# Substitutions in a minibinder against CheY

The target is the chemotaxis response regulator CheY from Gammaproteobacteria.

Target sequence: MKNALIIDDNAVIREVLRQILMTMDFTRIIDAPNGRLGLQHAIYDQVDVVFLDLELPDIHGISLLSQLKEACTAPVVVITSHSTRENLQQAIQAGAAGFITKPFFGQKIADVLQKLRKRTTNVA

Starting minibinder: SVEELVEEAKKEGDENLYQIYGFALFLVKLKKLSEEEGEKVAKKSARRYFRELKEKGLKEPEERQLLAFQVAKSEVEKVLKSR

The predicted pose of the binder on its target:
């Protein structure tokens, strides 16, 4: 995994995640401040993993998760401050590959990515 | 151990301390520092983090989180360079 797409309207959160991912051998981090730009990147760019905030200014997050799964083959990891049982269940039903609550730490990101790398290896 | 520092900060409800120790733990594990090196770096990172928080007057949680990661990364890198 070398290319990540971050979809979150908070520029500082995107920078935190960018810096964490760069310690983990990612070479390209694509920023999207809203759902429409996120979807555009998922369609037109090479993306190995998507990090998605459910709270976006333009598109309902679970709806966008579904659209991302149709637009690309990359696993989608949800990162959100709203970790209700309903949001978790809806994210799983929509095909989320992981679910992380804010505030997040590098170890949780690393654990999720390790699991995704195992799945990719086994499927290939 | 750094894991104990993280758990104590969490139990005490000290969100800023939890942030800096959590990032220190991540980097200590990632760079495979010894338990002794890790504890030293975590405590040093916390002292620097609180000093810089006060100096910069950061109020937003995400700004504090970014600073915490940057401080912890810088202190771990110093240890790696001193080897």
């Amino acid at each position: 995994m070398k290319n990540a797409l971050i979809i979150d309207d908070n520029a500082v959160i995107r920078e935190v995640l960018r810096q964490i991912l760069m310690t983990m051998d990612f070479t390209r981090i694509i920023d999207a401040p809203n759902g429409r730009l996120g979807l555009q990147h998922a369609i037109y760019d090479q993306v190995d993993v998507v990090f998605l905030d459910l709270e976006l200014p333009d598109i309902h997050g679970i709806s966008l998760l579904s659209q991302l799964k149709e637009a690309c083959t990359a696993p989608v990891v949800v990162i959100t401050s709203h970790s209700t049982r309903e949001n978790l269940q809806q994210a799983i039903q929509a095909g989320a590959a992981g679910f992380i609550t804010k505030p997040f730490f590098g170890q949780k990101i690393a654990d999720v990515l390790q699991k995704l790398r195992k799945r990719t290896t086994n499927v290939a | 151990s750094v894991e104990e520092l993280v758990e104590e900060a969490k139990k005490e409800g000290d969100e800023n301390l939890y942030q800096i120790y959590g990032f220190a733990l991540f980097l200590v594990k990632l760079k495979k520092l010894s338990e002794e090196e890790g504890e030293k770096v975590a405590k040093k990172s916390a002292r620097r983090y609180f000093r810089e928080l006060k100096e910069k007057g950061l109020k937003e949680p995400e700004e504090r989180q970014l600073l915490a990661f940057q401080v912890a990364k810088s202190e771990v890198e110093k240890v790696l360079k001193s080897r």

Every structure and binding outcome here is a computed prediction, and none is a measurement.

## E to I at position 62

Does E to I at position 62 of the binder compromise binding? Yes, predicted binding is badly compromised.

The binder's E62, on helix 4, hydrogen bonds to the target's N10 and rests against N10, V12 and I13. Isoleucine might suit the two hydrophobic neighbors, but its side chain cannot form that bond, which may be why the variant has no reliable placement on CheY. The starting design remains the running best.

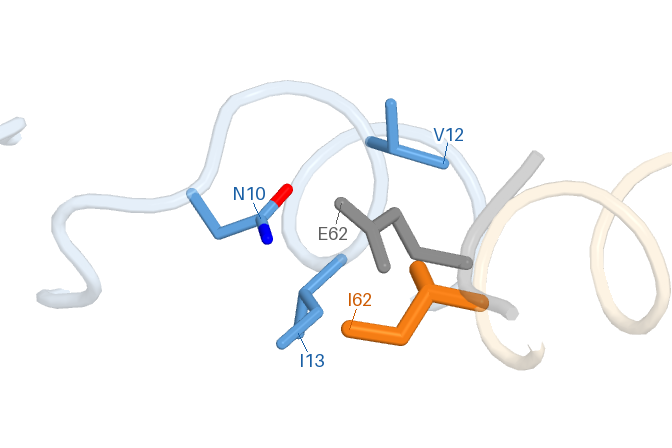
E to I at position 62, with the old side chain in gray, the new one in orange, and target residues N10, V12 and I13 in blue. Throughout, dashed lines are the polar contacts of just the one model drawn; the text follows the consensus of the predictions, so the two can differ.

## G to V at position 22, L to W at 66, Q to H at 70

Would G to V at position 22, L to W at 66 and Q to H at 70 tighten or loosen the grip on the target? Loosen it greatly, the prediction says.

The binder's L66 lies against the target's V12, E15 and V16, while G22 and Q70 only graze the target's F105 and Q19, respectively. After the substitutions, no convincing complex emerges. Tryptophan or valine may crowd the interface, but their effects cannot be separated here.

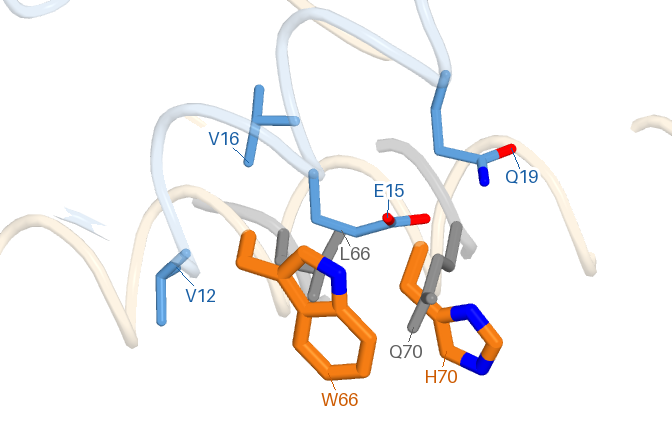
L to W at position 66 and Q to H at 70, with target residues V12, E15, V16 and Q19.

## F to I at position 23

What does F to I at position 23 do to affinity? It lowers predicted affinity sharply.

On helix 2, the binder's F23 touches the target's I20 and F105. Isoleucine merely brushes F105, and the binder's K73 also loses contact with the target's T23. The shorter, branched side chain seems to give up the ring's reach while adding nothing in return.

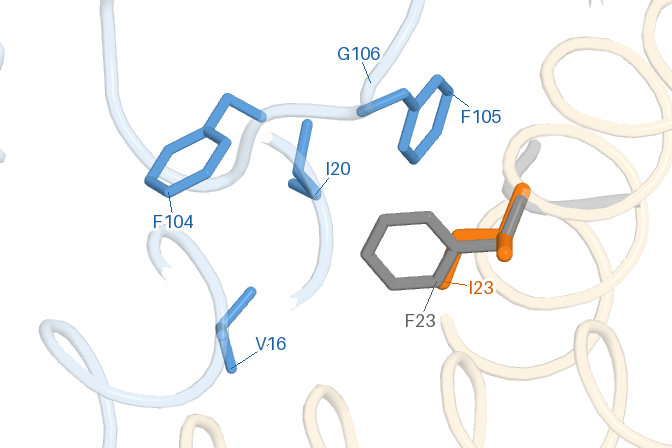
F to I at position 23, with target residues including I20, F105 and G106.

## F to Y at position 69

How would binding shift if the binder took on F to Y at position 69? It is predicted to stay about the same.

F69, on the binder's helix 4, sits against the target's Q19, I20 and T23. Tyrosine keeps the packing with Q19 and I20 and hydrogen bonds to T23, while the binder's K73 loses touch with that threonine. Gain and loss may cancel, and the substitution is not kept.

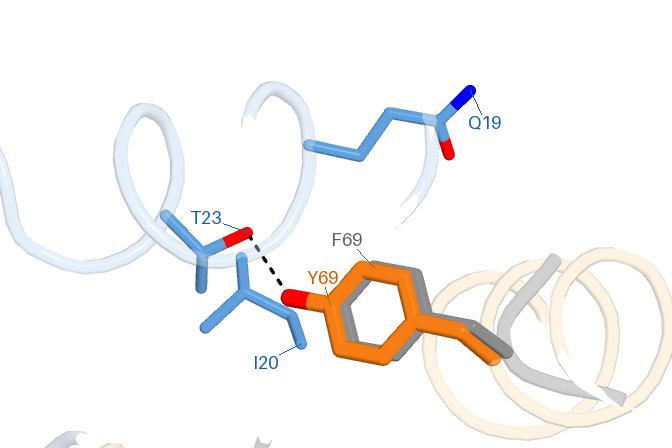
F to Y at position 69, beside target residues Q19, I20 and T23.

## Q to R at position 19, F to W at 26, Q to R at 65

Do Q to R at position 19, F to W at 26 and Q to R at 65 compromise binding? Yes, modelled binding is far weaker.

The binder's F26 nestles among the target's I20, M24, G106 and Q107. The binder's Q65 touches the target's V16 and hydrogen bonds to the F104 backbone, while the binder's Q19 skims the target's P103 and F105. The variant has no dependable bound arrangement. Each replacement is larger, so crowding is plausible, though none can be singled out.

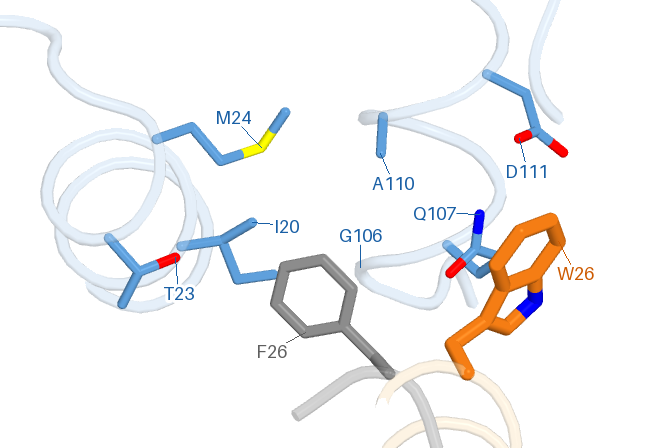
F to W at position 26, laid onto the earlier design's pose, with target residues including I20, M24, Q107 and D111.

## F to S at position 26

Would F to S at position 26 tighten or loosen the grip? It is predicted to loosen it severely.

The binder's F26 spans the target's I20 and M24 on one helix and G106 and Q107 on another. Serine is small and polar, and with it the binder's position becomes uncertain. This lone substitution suggests that the site needs a substantial nonpolar side chain.

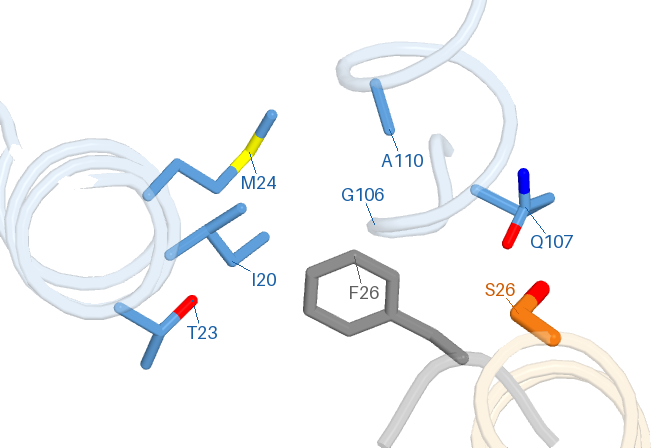
F to S at position 26, laid onto the earlier design's pose, with target residues including I20, M24, G106 and Q107.

## Q to M at position 19, E to L at 62, L to Y at 66

What do Q to M at position 19, E to L at 62 and L to Y at 66 do to affinity? Computed affinity falls steeply.

No trustworthy complex remains to inspect. Leucine at 62, like isoleucine earlier, cannot make glutamate's hydrogen bond to the target's N10. Tyrosine may also fit poorly where the binder's L66 meets the target's V12, E15 and V16, while methionine replaces a glutamine that hardly reaches the target's P103 and F105. Any of these could contribute.

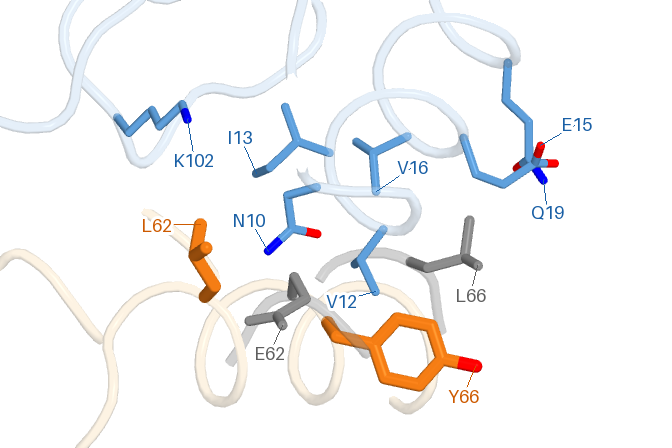
E to L at position 62 and L to Y at 66, with target residues including N10, V12, E15 and V16.

## F to D at position 26

How would binding shift with F to D at position 26? It is expected to weaken drastically.

Aspartate replaces the ring beside the target's I20 and M24 with a short, charged group, and the binder finds no clear seat. Burying a carboxylate against nonpolar side chains is costly, which probably compounds the lost packing.

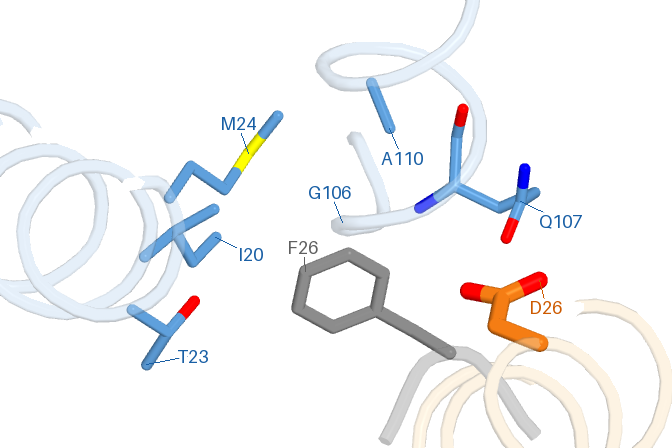
F to D at position 26, laid onto the earlier design's pose, with target residues including I20, M24, G106 and Q107.

## Y to H at position 18, K to E at 29, E to R at 63

Do Y to H at position 18, K to E at 29 and E to R at 63 compromise binding? Yes, the predicted loss is large.

In the running best, Y18 leans on the target's F105, K29 grazes the target's Q107, and E63 touches the target's V12. The variant cannot be placed with confidence. The smaller histidine may cover F105 less well, but either charge reversal could also matter.

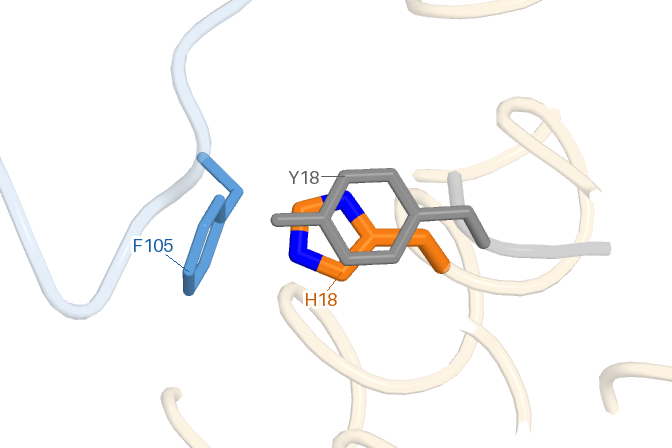
Y to H at position 18, beside target residue F105.

## F to N at position 23

Would F to N at position 23 tighten or loosen the grip? Tighten it, according to the prediction.

Asparagine gives up phenylalanine's contact with the target's I20, but stays against F105 and hydrogen bonds to the G106 backbone. Its amide can make a bond that isoleucine cannot, which may explain their different outcomes.

Nearby, the binder's Q19 now meets the target's P103, and the target's Q107 gains packing from the binder's L25 and a hydrogen bond from the backbone of F26. The binder's Q65 lets go of the target's V16. This variant becomes the running best.

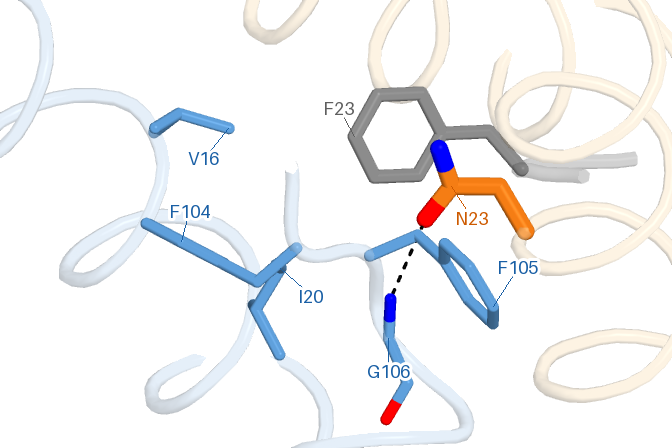
F to N at position 23, with target residues including I20, F105 and G106.

## D to N at position 14

What does D to N at position 14 do to affinity? It raises predicted affinity.

Position 14 lies in a binder loop, where neither residue keeps steady contact with CheY. Elsewhere, the binder's Y18 gains contact with the target's K108, and the binder's Q19 trades the target's P103 for packing against F105 and a hydrogen bond to the F104 backbone. Removing a charge may let helix 2 settle differently, though the contacts do not show how. N14 joins N23 in the running best.

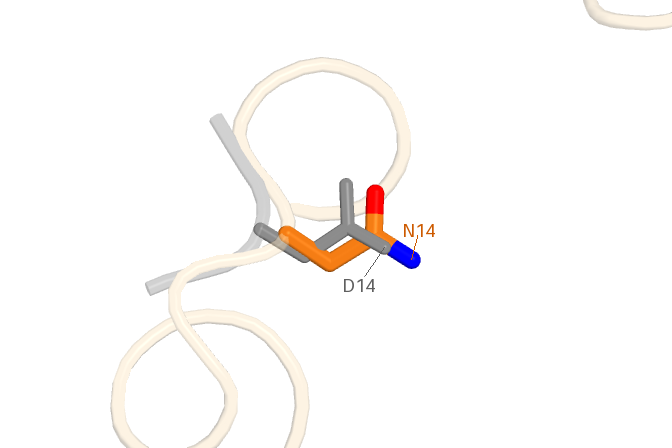
D to N at position 14, with no target residue close enough to be drawn.

## F to Y at position 69, alongside N14 and N23

How would binding shift if this running best took on F to Y at position 69? Predicted binding hardly moves.

Tyrosine again preserves the ring's contacts with the target's Q19 and I20, now hydrogen bonding to both T23 and the Q19 backbone on CheY. Those bonds may only repay the cost of taking the hydroxyl out of water. The binder keeps F69.

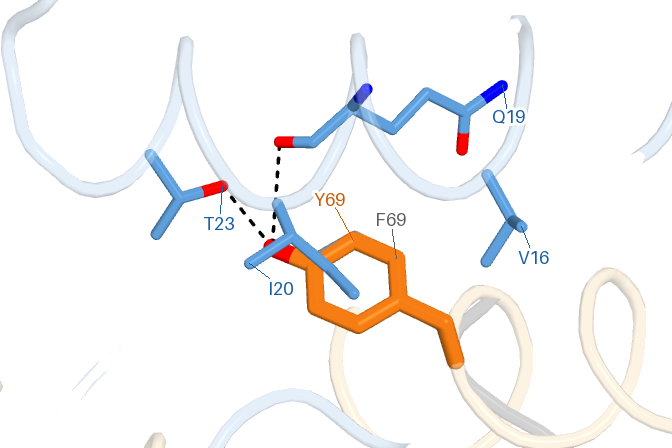
F to Y at position 69, with target residues V16, Q19, I20 and T23.

## N to L at position 23

Does N to L at position 23 compromise binding? Yes, computed binding suffers heavily.

The binder's N23 touches the target's F105 and bonds to the G106 backbone, whereas the leucine variant has no well-defined complex. Leucine is similar in size but, like isoleucine, offers neither an amide nor an aromatic ring. Hydrophobicity alone appears insufficient here, and N23 stays.

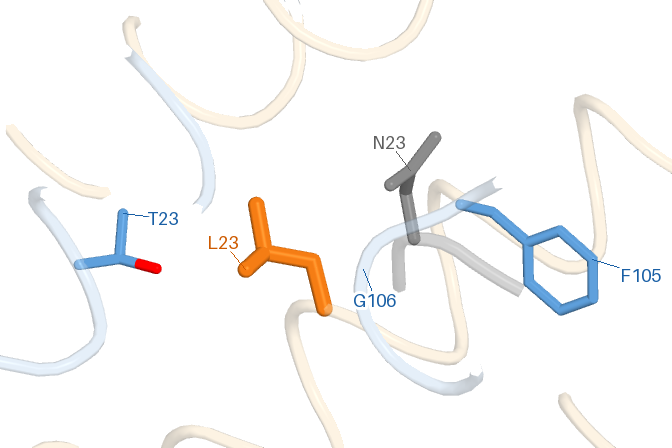
N to L at position 23, with target residues T23, F105 and G106.

## F to D at position 26, E to A at 63, L to P at 66

Would F to D at position 26, E to A at 63 and L to P at 66 tighten or loosen the grip? The modelled grip is far looser.

By now the binder's F26 also reaches the target's T23 and A110. The binder's L66 still covers the target's V12, E15 and V16, and E63 scarcely meets V12. The variant lacks a credible docked position. Aspartate at 26 is already damaging alone in the starting design, and proline may distort helix 4 as well.

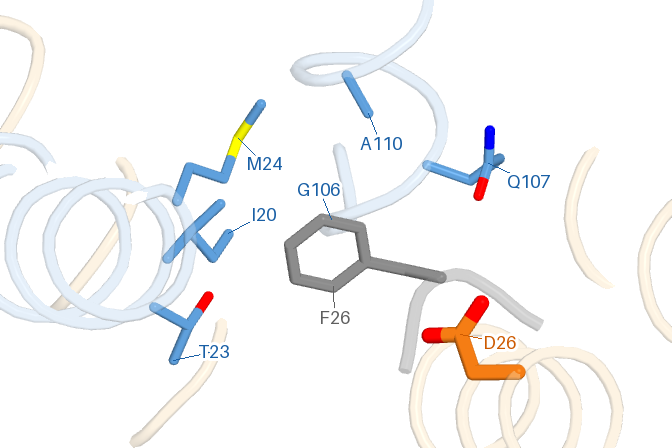
F to D at position 26, laid onto the earlier design's pose, with target residues including I20, T23, M24 and A110.

## R to E at position 47

What does R to E at position 47 do to affinity? It lowers predicted affinity.

Neither residue, on the binder's helix 3, makes lasting contact with CheY. Yet the contacts that arrive with N14 disappear: the binder's Y18 leaves the target's K108, and the binder's Q19 returns from the target's F104 and F105 to P103. The charge reversal presumably acts indirectly, and it is not kept.

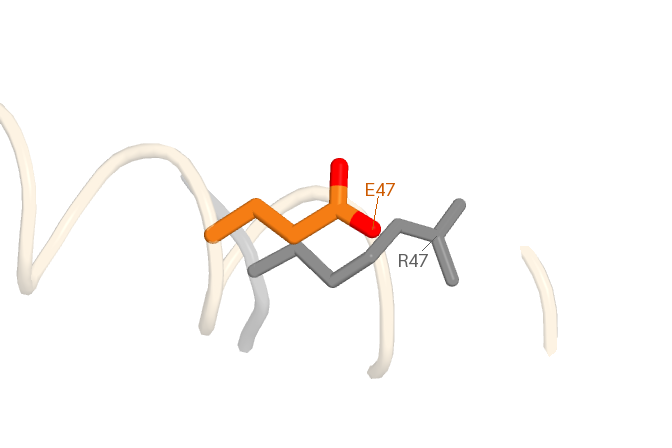
R to E at position 47, with no target residue near enough to be drawn.

## F to M at position 26, E to K at 60, V to F at 79

How would binding shift with F to M at position 26, E to K at 60 and V to F at 79? It is predicted to strengthen.

Methionine loses phenylalanine's contact with the target's A110 but retains I20, T23, M24, G106 and Q107, along with the hydrogen bond from its own backbone to Q107. The binder's G22 gains a backbone-to-backbone hydrogen bond with that same glutamine. A flexible nonpolar chain may fill the site while letting helix 2 sit closer.

Binder positions 60, in a loop, and 79, on helix 4, have no steady target contact before or after. Such positions can still matter, so methionine cannot take sole credit. All three substitutions are kept.

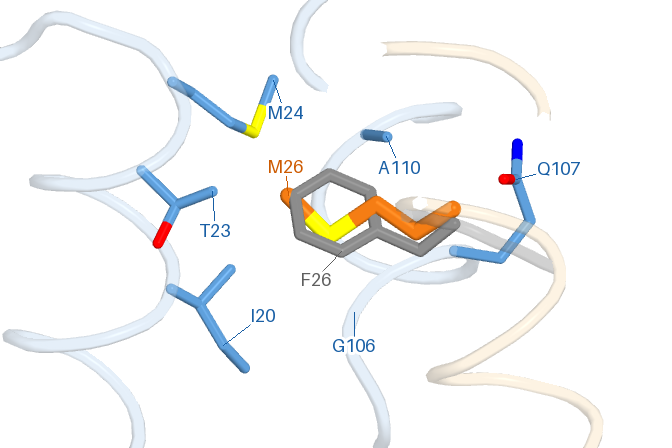
F to M at position 26, with target residues I20, T23, M24, G106, Q107 and A110.

## What the predictions favor against CheY

The overall best design carries D to N at position 14, F to N at 23, F to M at 26, E to K at 60 and V to F at 79. It is predicted to bind far better than the start, with a confidently modelled interface.

Final sequence: SVEELVEEAKKEGNENLYQIYGNALMLVKLKKLSEEEGEKVAKKSARRYFRELKEKGLKKPEERQLLAFQVAKSEVEKFLKSR

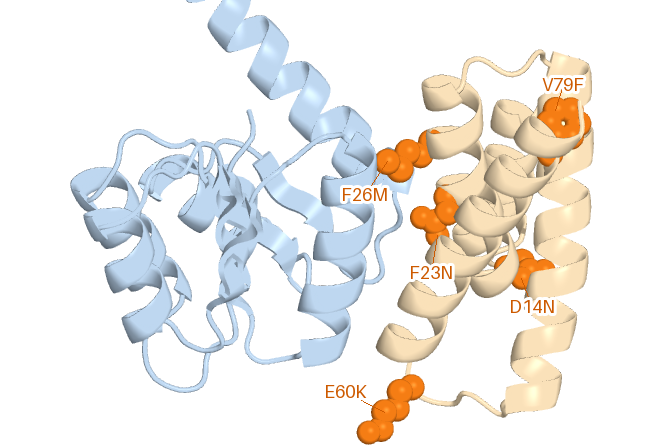
The final complex, with the target in pale blue, the binder in pale orange, and side chains that differ from the start as orange spheres.

On the binder's helix 2, the predictions favor a sizable nonpolar residue at 26, methionine or phenylalanine, against the target's I20 and M24. They also favor hydrogen bonds to the target's backbone: from the binder's Q19 to F104, N23 to G106, and G22 to Q107. The binder's Y18, L25 and L30 supply the surrounding packing.

On helix 4, they favor glutamate at 62 for the target's N10, and phenylalanine or tyrosine at 69 for the target's Q19, I20 and T23. The best design also retains Q65, bonded to the target's F104 backbone, and L66, against the target's V12, E15 and V16, though neither is changed alone.

The predictions disfavor serine or aspartate at 26, isoleucine or leucine at 23, isoleucine at 62, and glutamate at 47. Large aromatics or proline at 66 also deserve caution, although that evidence comes only from combined substitutions.